Researcher: The target is a putative tail protein from Mycolicibacterium sp., possibly just one domain of it: MMTFKKDPGEKLDYAFDWDDDTQGPYLESGETISASAWVVPSGITEVSASYTDTITKIWLSGGTEGTSYELENTITTSEGRIVVRSFIVVVEER

The starting design is a 63-residue minibinder: MEIIGEFDAENRRAYFGLRSDKTGGYLIFSDSVESRDMSDEELEELVEEVAERFEERMKRYDA

Predicted complex (target, then binder):
Amino acid sequence: MMTFKKDPGEKLDYAFDWDDDTQGPYLESGETISASAWVVPSGITEVSASYTDTITKIWLSGGTEGTSYELENTITTSEGRIVVRSFIVVVEER
Amino acid sequence: MEIIGEFDAENRRAYFGLRSDKTGGYLIFSDSVESRDMSDEELEELVEEVAERFEERMKRYDA
């Protein structure tokens, strides 16, 4: 699970690449994302979210200095699989 | 381009975050690994072995 730092004043995008074709891919050959949902904890703001056939993205703003937020992304694939990935944002002043 | 790596022994995956030159945010991707034990040195070696592939993915993403 990746951890990233963010200043409270920043608006930044975070994205998952689901088309890892080297070893143990999240998507199989030709498989695409058909739906994406994010669980965003209280205290940090989802500005927007989008996805392509293979990438999901969320734009985040805000957050309280000294607080860690776990962002959870669940996709449904074209083959009906349900897969979940998460990352952590640690909010710190500059 | 800066690459951040992390190892998840429970899932036997290495995760990589590449910082976008365009936005300053991150693209996250992963690779499955055969071992549940990976030292910091082994993770760094993996990052170096696949760095060109990760940078190419980031360039396409930012394009």
């Amino acid at each position: 699970m990746m951890t990233f730092k963010k200043d409270p004043g920043e608006k930044l995008d975070y994205a998952f690449d689901w088309d890892d074709d080297t070893q143990g891919p999240y998507l199989e050959s030709g498989e695409t994302i058909s739906a994406s949902a994010w669980v965003v904890p209280s205290g940090i703001t989802e500005v927007s979210a989008s996805y392509t056939d293979t990438i999901t993205k969320i734009w985040l703003s805000g957050g309280t200095e000294g607080t860690s937020y776990e962002l959870e992304n669940t996709i449904t694939t074209s083959e009906g699989r349900i897969v979940v990935r998460s990352f952590i944002v640690v909010v710190e002043e500059r | 381009m800066e690459i951040i790596g992390e190892f998840d022994a429970e899932n036997r995956r290495a995760y990589f975050g590449l910082r976008s030159d365009k936005t300053g945010g991150y693209l996250i991707f992963s690779d499955s690994v055969e071992s549940r034990d990976m030292s910091d040195e082994e993770l760094e070696e993996l990052v170096e072995e696949v760095a060109e592939r990760f940078e190419e993915r980031m360039k396409r993403y930012d394009a």

Where does it sit?

Modeller: Its third strand pairs with the backbone of target Asp13, Ala15 and Asp17. Its other strands cover target Met1 and Met2, and its helix reaches target Asp20 and Lys57. All structures and outcomes here are computed, not measured. Residues are the binder's unless marked as the target's, and each mutant builds on the working design, the best so far.

Researcher: Is predicted binding worse or better with p.Ser30Tyr/p.Asp31Asn/p.Arg53Leu?

Modeller: Worse. Tyr30 gains a backbone hydrogen bond to target Asp20 and rests against target Gly24 and Tyr26. Asn31 meets target Thr22, which position 53 leaves. Elsewhere, Arg13 loses target Tyr26 and Thr23 loses target Asp13, possibly outweighing the gains.

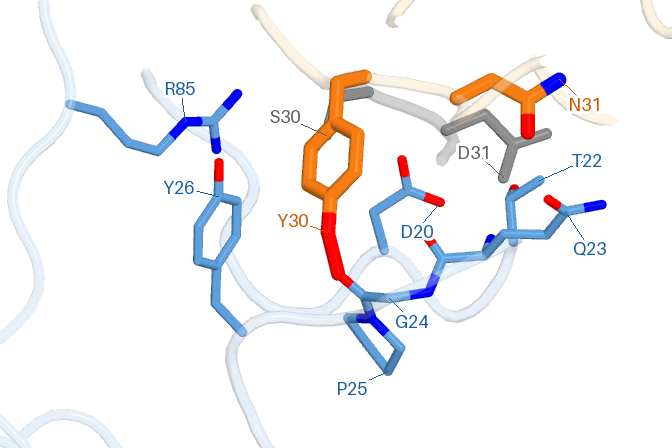
Substitutions p.Ser30Tyr/p.Asp31Asn, old side chains gray and new orange, with target Asp20, Thr22 and Tyr26 in blue. Each close-up shows one of several predicted models, with close polar atoms joined by dashes; only those that persist from model to model count as bonds in the text.

Researcher: Would swapping the working design for the p.Arg53Tyr mutant be an improvement?

Modeller: No, a large predicted setback. Arg53, on the helix, lies against target Thr22; with tyrosine, no reliable complex emerges. A flexible, positive side chain may suit this acidic target loop better.

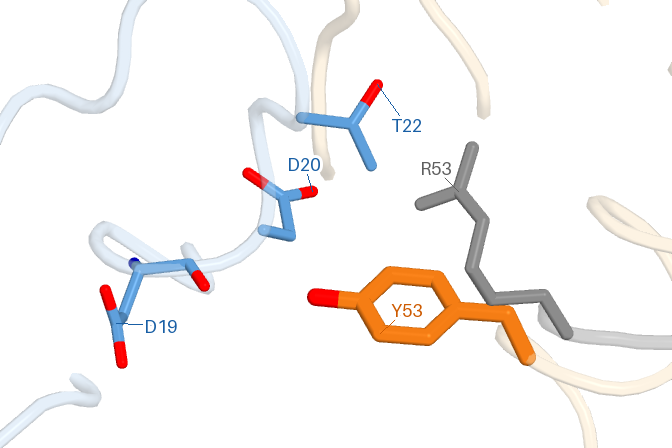
Substitution p.Arg53Tyr near target Asp19, Asp20 and Thr22.

Researcher: Tell me if p.Arg13Ile/p.Tyr15Phe/p.Ile28Val compromises modelled binding.

Modeller: Yes, predicted binding suffers. Ile13 lacks arginine's hydrogen bond to the target Gly24 backbone and its contact with target Tyr26. Phe15 keeps target Met2 but loses Met1. The shorter Val28 preserves strand pairing but misses target Phe87. Any of these losses could matter.

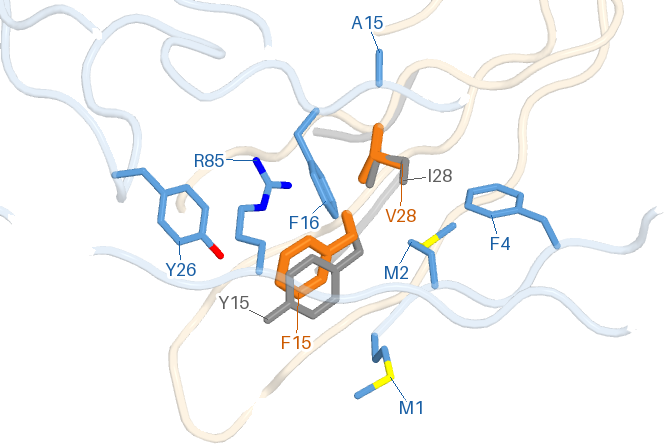
Substitutions p.Tyr15Phe/p.Ile28Val with target Met1, Met2, Phe4 and Phe16.

Researcher: Predict the consequence of p.Tyr61Leu for target engagement.

Modeller: Probably much weaker engagement, with no dependable placement. Tyr61, on the helix, covers target Ala15, Ile55 and Lys57 and hydrogen-bonds to target Asp13 and Lys57. Leucine has neither ring nor hydroxyl, which likely explains the loss.

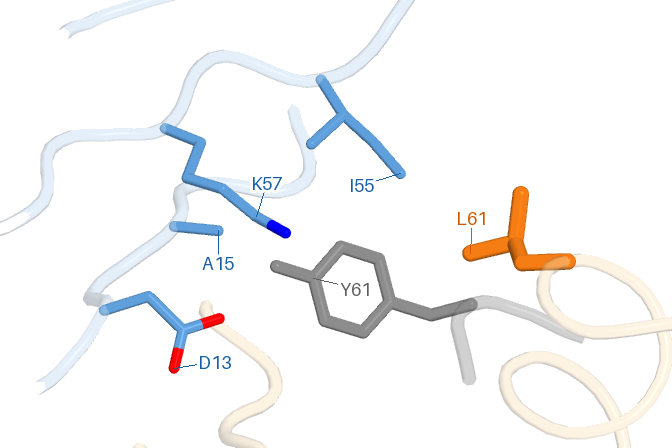
Substitution p.Tyr61Leu, overlaid on the earlier pose, with target Asp13, Ile55 and Lys57.

Researcher: Does p.Glu6Asp/p.Leu27Lys/p.Arg53Ser leave predicted affinity intact?

Modeller: No, it is expected to drop sharply, and the binder's position becomes uncertain. Beforehand, Glu6 hydrogen-bonds to the target Met2 backbone, Leu27 covers target Ala15 and Asp17, and Arg53 meets target Thr22. Shorter side chains or a charge over alanine might be responsible.

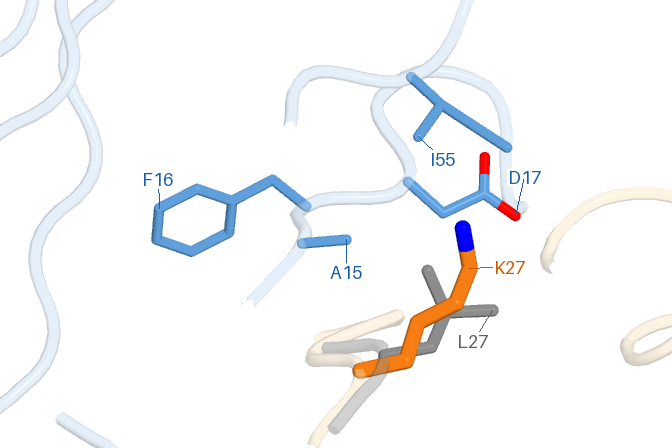
Substitution p.Leu27Lys beside target Ala15, Asp17 and Ile55.

Researcher: Is computed binding better after p.Phe29Leu, or not?

Modeller: Better, yes, so this becomes the working design. On the third strand, Phe29 only grazes target Asp17 and Arg85, whereas Leu29 settles against target Asp17 and Asp20. Arg57 also gains a hydrogen bond to the target Asp19 backbone. The smaller side chain probably fits more easily beside this loop.

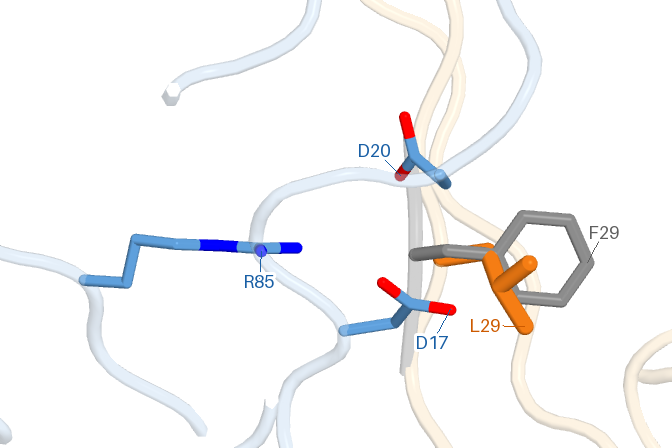
Substitution p.Phe29Leu among target Asp17, Asp20 and Arg85.

Researcher: Is predicted binding worse or better with p.Glu6Leu/p.Thr23Lys/p.Tyr26Ile?

Modeller: Far worse, with no trustworthy arrangement. In the working design, Glu6 touches target Met2, loop residue Thr23 hydrogen-bonds to target Asp13 beside Trp59, and Tyr26 lies against target Phe4 and Tyr14. Losing that hydrogen bond or the aromatic packing could contribute.

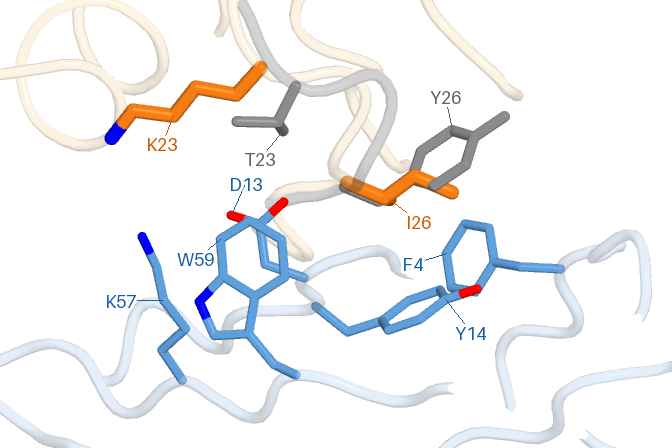
Substitutions p.Thr23Lys/p.Tyr26Ile with target Phe4, Asp13, Tyr14 and Trp59.

Researcher: Would p.Thr23Ile/p.Ile28Phe/p.Arg57Ile improve on the working design?

Modeller: No, a severe predicted setback, without a credible complex. It removes the Thr23 hydroxyl and the Arg57 salt bridge to target Asp17. Phenylalanine may also crowd the space Ile28 fills among target Phe4, Phe16 and Phe87.

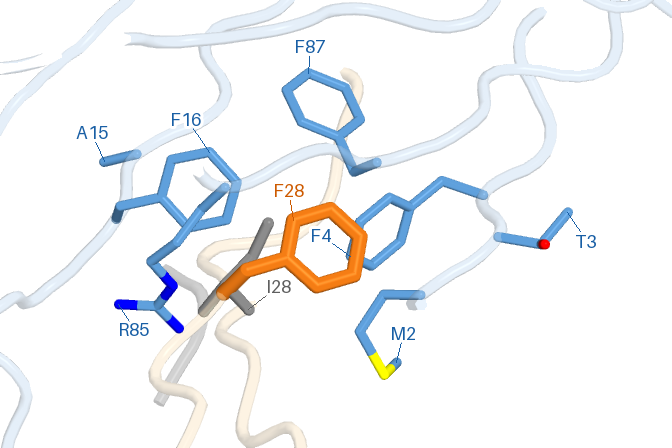
Substitution p.Ile28Phe, overlaid on the earlier pose, with target Phe4, Phe16 and Phe87.

Researcher: Tell me if p.Glu6Thr/p.Leu27Phe/p.Leu29Tyr compromises modelled binding.

Modeller: Yes, it is predicted to suffer badly. Thr6 still meets target Met2 and Phe27 target Ala15, but Tyr29 only brushes target Asp17 and Asp20. Tyr61 also loses target Ala15 and Lys57, suggesting that the added rings displace the helix.

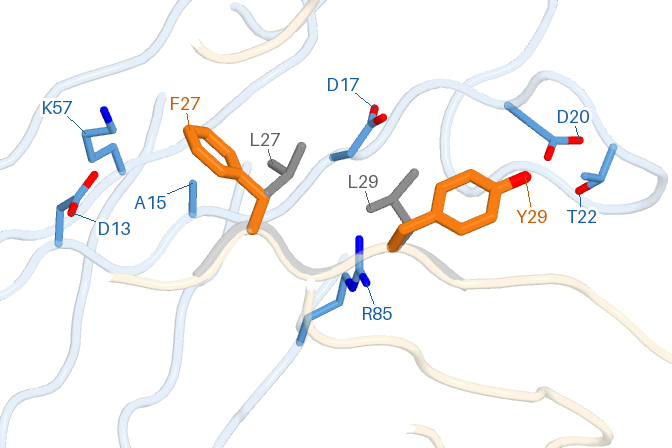
Substitutions p.Leu27Phe/p.Leu29Tyr near target Ala15, Asp17, Asp20 and Lys57.

Researcher: Predict the consequence of p.Leu27Val for engagement.

Modeller: Probably far weaker engagement. Leu27 covers target Ala15, and with valine the binder cannot be placed reliably. Valine generally suits strands, so leucine's particular reach and shape seem to matter.

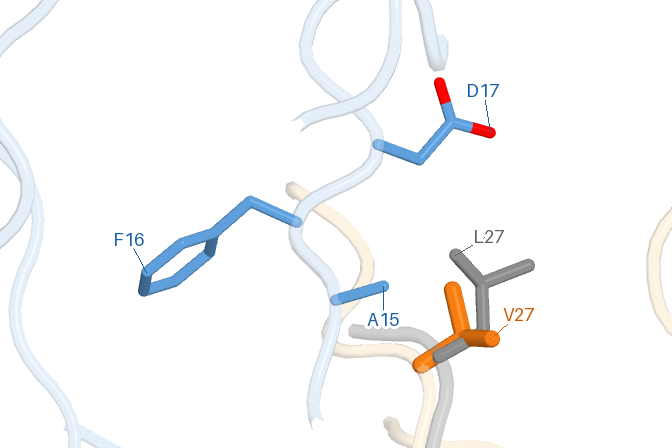
Substitution p.Leu27Val opposite target Ala15, Phe16 and Asp17.

Researcher: Does p.Arg13Trp/p.Phe16Val/p.Gly25Asn leave predicted affinity intact?

Modeller: No, computed affinity falls steeply, and the complex is unresolved. Arginine's bond to target Gly24 may be missed. Phe16 only skims target Met2, and Gly25 target Leu12 and Asp13, so their contacts explain little.

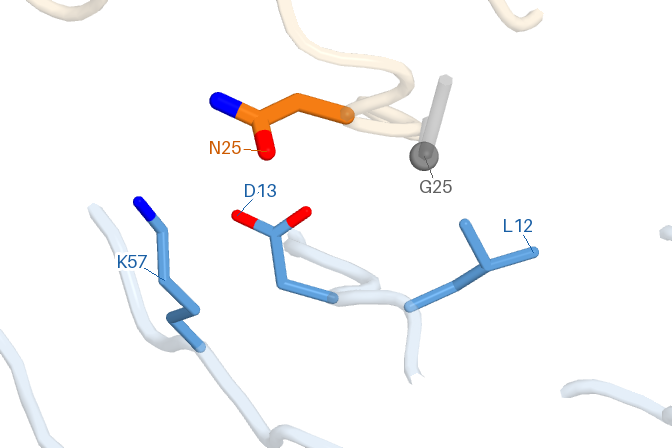
Substitution p.Gly25Asn beside target Leu12, Asp13 and Lys57.

Researcher: Is computed binding better after p.Tyr26Trp/p.Glu49Gln/p.Glu56Arg, or not?

Modeller: Better, yes, and all three carry forward. Trp26 keeps the strand pairing and the contacts with target Phe4 and Tyr14, perhaps offering a broader aromatic face. Helix positions 49 and 56 make no lasting contact before or after, though reduced negative charge might suit this acidic site. The contributions cannot be separated.

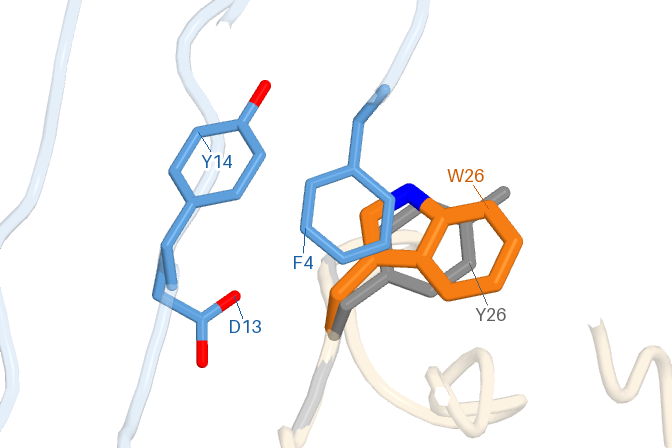
Substitution p.Tyr26Trp with target Phe4, Asp13 and Tyr14.

Researcher: Is predicted binding worse or better with p.Thr23Leu/p.Gly25Asp/p.Tyr61Glu?

Modeller: Much worse, with no convincing placement. Leucine cannot make threonine's hydrogen bond to target Asp13, and the ring over target Ala15, Ile55 and Lys57 disappears. Both new carboxylates might also repel target Asp13.

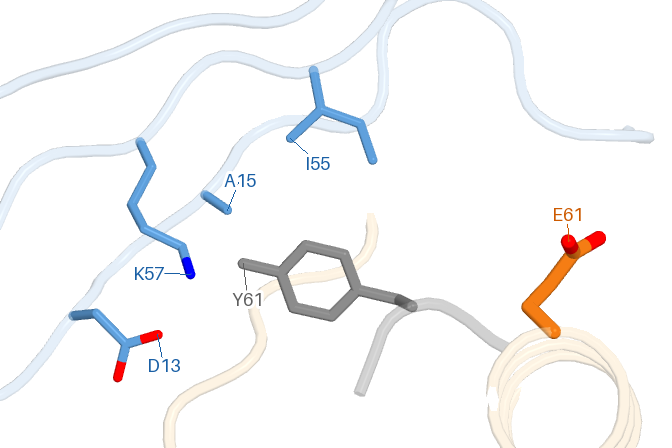
Substitution p.Tyr61Glu, overlaid on the earlier pose, with target Asp13, Ala15 and Lys57.

Researcher: Would swapping to p.Ile4Leu/p.Tyr15Asn/p.Ala51Arg be an improvement?

Modeller: Yes, a predicted improvement, and the new working design. Leu4 keeps target Phe4 but leaves Met2, Asn15 still meets target Met2, and position 51 remains without steady contact. Arg57 loses its bond to target Asp19, and Tyr61 leaves target Ile55. These contacts do not explain the gain.

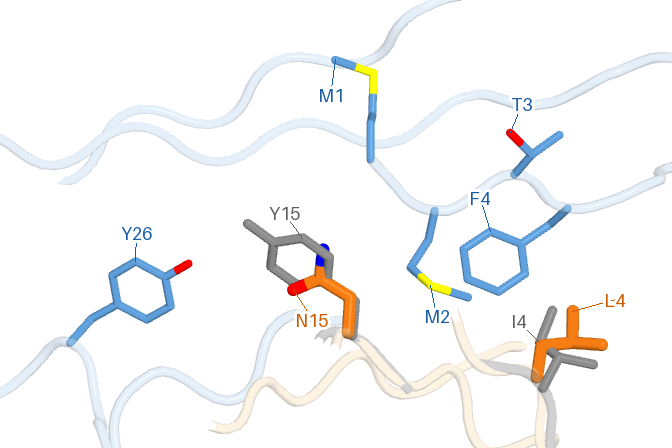
Substitutions p.Ile4Leu/p.Tyr15Asn near target Met1, Met2 and Phe4.

Researcher: Tell me if p.Leu4Phe/p.Glu6Pro/p.Phe16Glu compromises modelled binding.

Modeller: Yes, severely, and no clear complex is predicted. Beforehand, Leu4 touches target Phe4, and Glu6 hydrogen-bonds to the backbone of target Met1 and Met2. Proline may distort the first strand, while a charge replacing Phe16 could unsettle the fold.

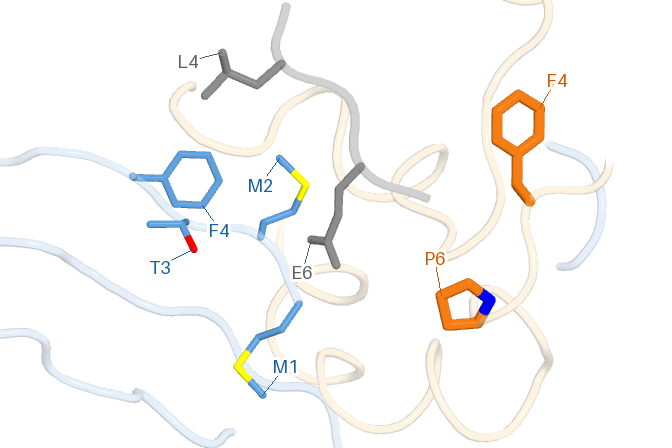
Substitutions p.Leu4Phe/p.Glu6Pro, overlaid on the earlier pose, with target Met1, Met2 and Phe4.

Researcher: Predict the consequence of p.Leu27Gln/p.Ser30Tyr/p.Tyr61Phe for engagement.

Modeller: Probably much weaker engagement, with the arrangement in doubt. Glutamine puts a polar group by target Ala15, tyrosine adds bulk where Ser30 makes a backbone hydrogen bond to target Thr22, and Phe61 lacks the hydroxyl for target Lys57. Each is a plausible cause.

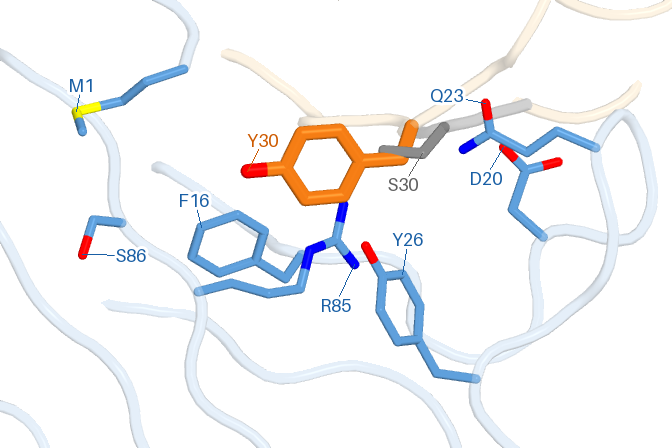
Substitution p.Ser30Tyr among target Asp20, Gln23, Tyr26 and Arg85.

Researcher: Does p.Glu6Phe/p.Gly17Val/p.Gly25Arg leave predicted affinity intact?

Modeller: No, computed affinity drops greatly. Val17 gains packing against target Met2 and Phe4, but Phe6 loses the hydrogen bonds to target Met1 and Met2. Arg25 forms a salt bridge with target Asp13, yet approaches the target's positive Lys57. Thr23 loses target Asp13 and Leu4 loses target Phe4, so the new contacts apparently displace more useful ones.

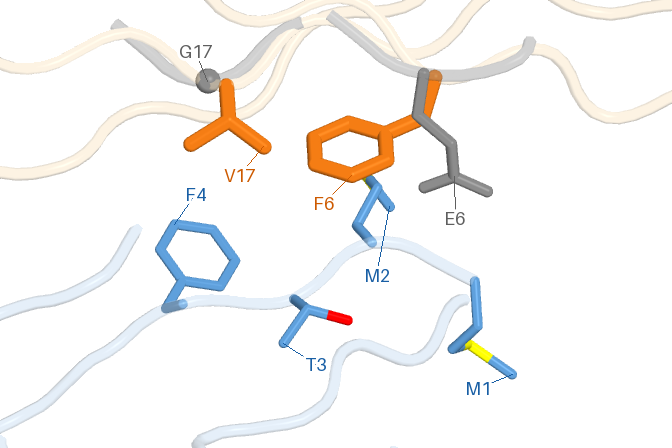
Substitutions p.Glu6Phe/p.Gly17Val with target Met1, Met2 and Phe4.

Researcher: Which design comes out best overall?

Modeller: The one carrying p.Ile4Leu/p.Tyr15Asn/p.Tyr26Trp/p.Phe29Leu/p.Glu49Gln/p.Ala51Arg/p.Glu56Arg, predicted to be far better than the start, with a confidently modelled interface: MEILGEFDAENRRANFGLRSDKTGGWLILSDSVESRDMSDEELEELVEQVRERFERRMKRYDA

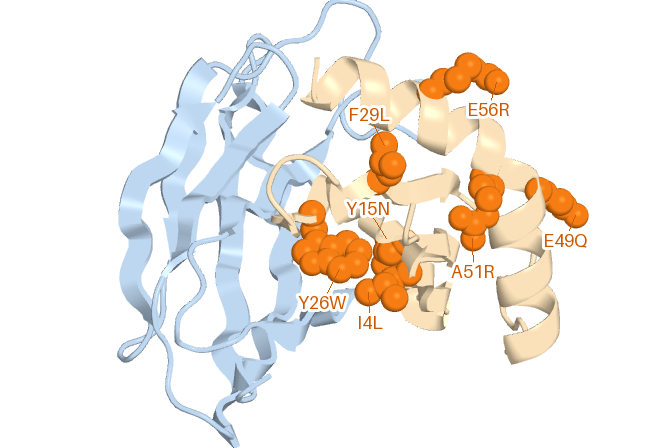
The final complex, target pale blue and binder pale orange, with side chains that differ from the start as orange spheres.

Researcher: What does this target want from a binder?

Modeller: The predictions favor a strand paired with target Asp13, Ala15 and Asp17. It carries an aromatic at 26 against target Phe4 and Tyr14, Leu27 over target Ala15, Ile28 among the target's phenylalanines, and Leu29 beside target Asp17 and Asp20. Polar anchors surround it: Glu6 and Arg13 to the target backbone, Thr23 to target Asp13, Arg57 to target Asp17, and Tyr61 to target Lys57. Positions 30 to 32 add hydrogen bonds to target Thr22 and Gln23.

Single substitutions argue against valine at 27, phenylalanine at 29, tyrosine at 53 and leucine at 61. Combined mutants suggest, less firmly, keeping Gly25 small and not trading the polar anchors for hydrophobic bulk.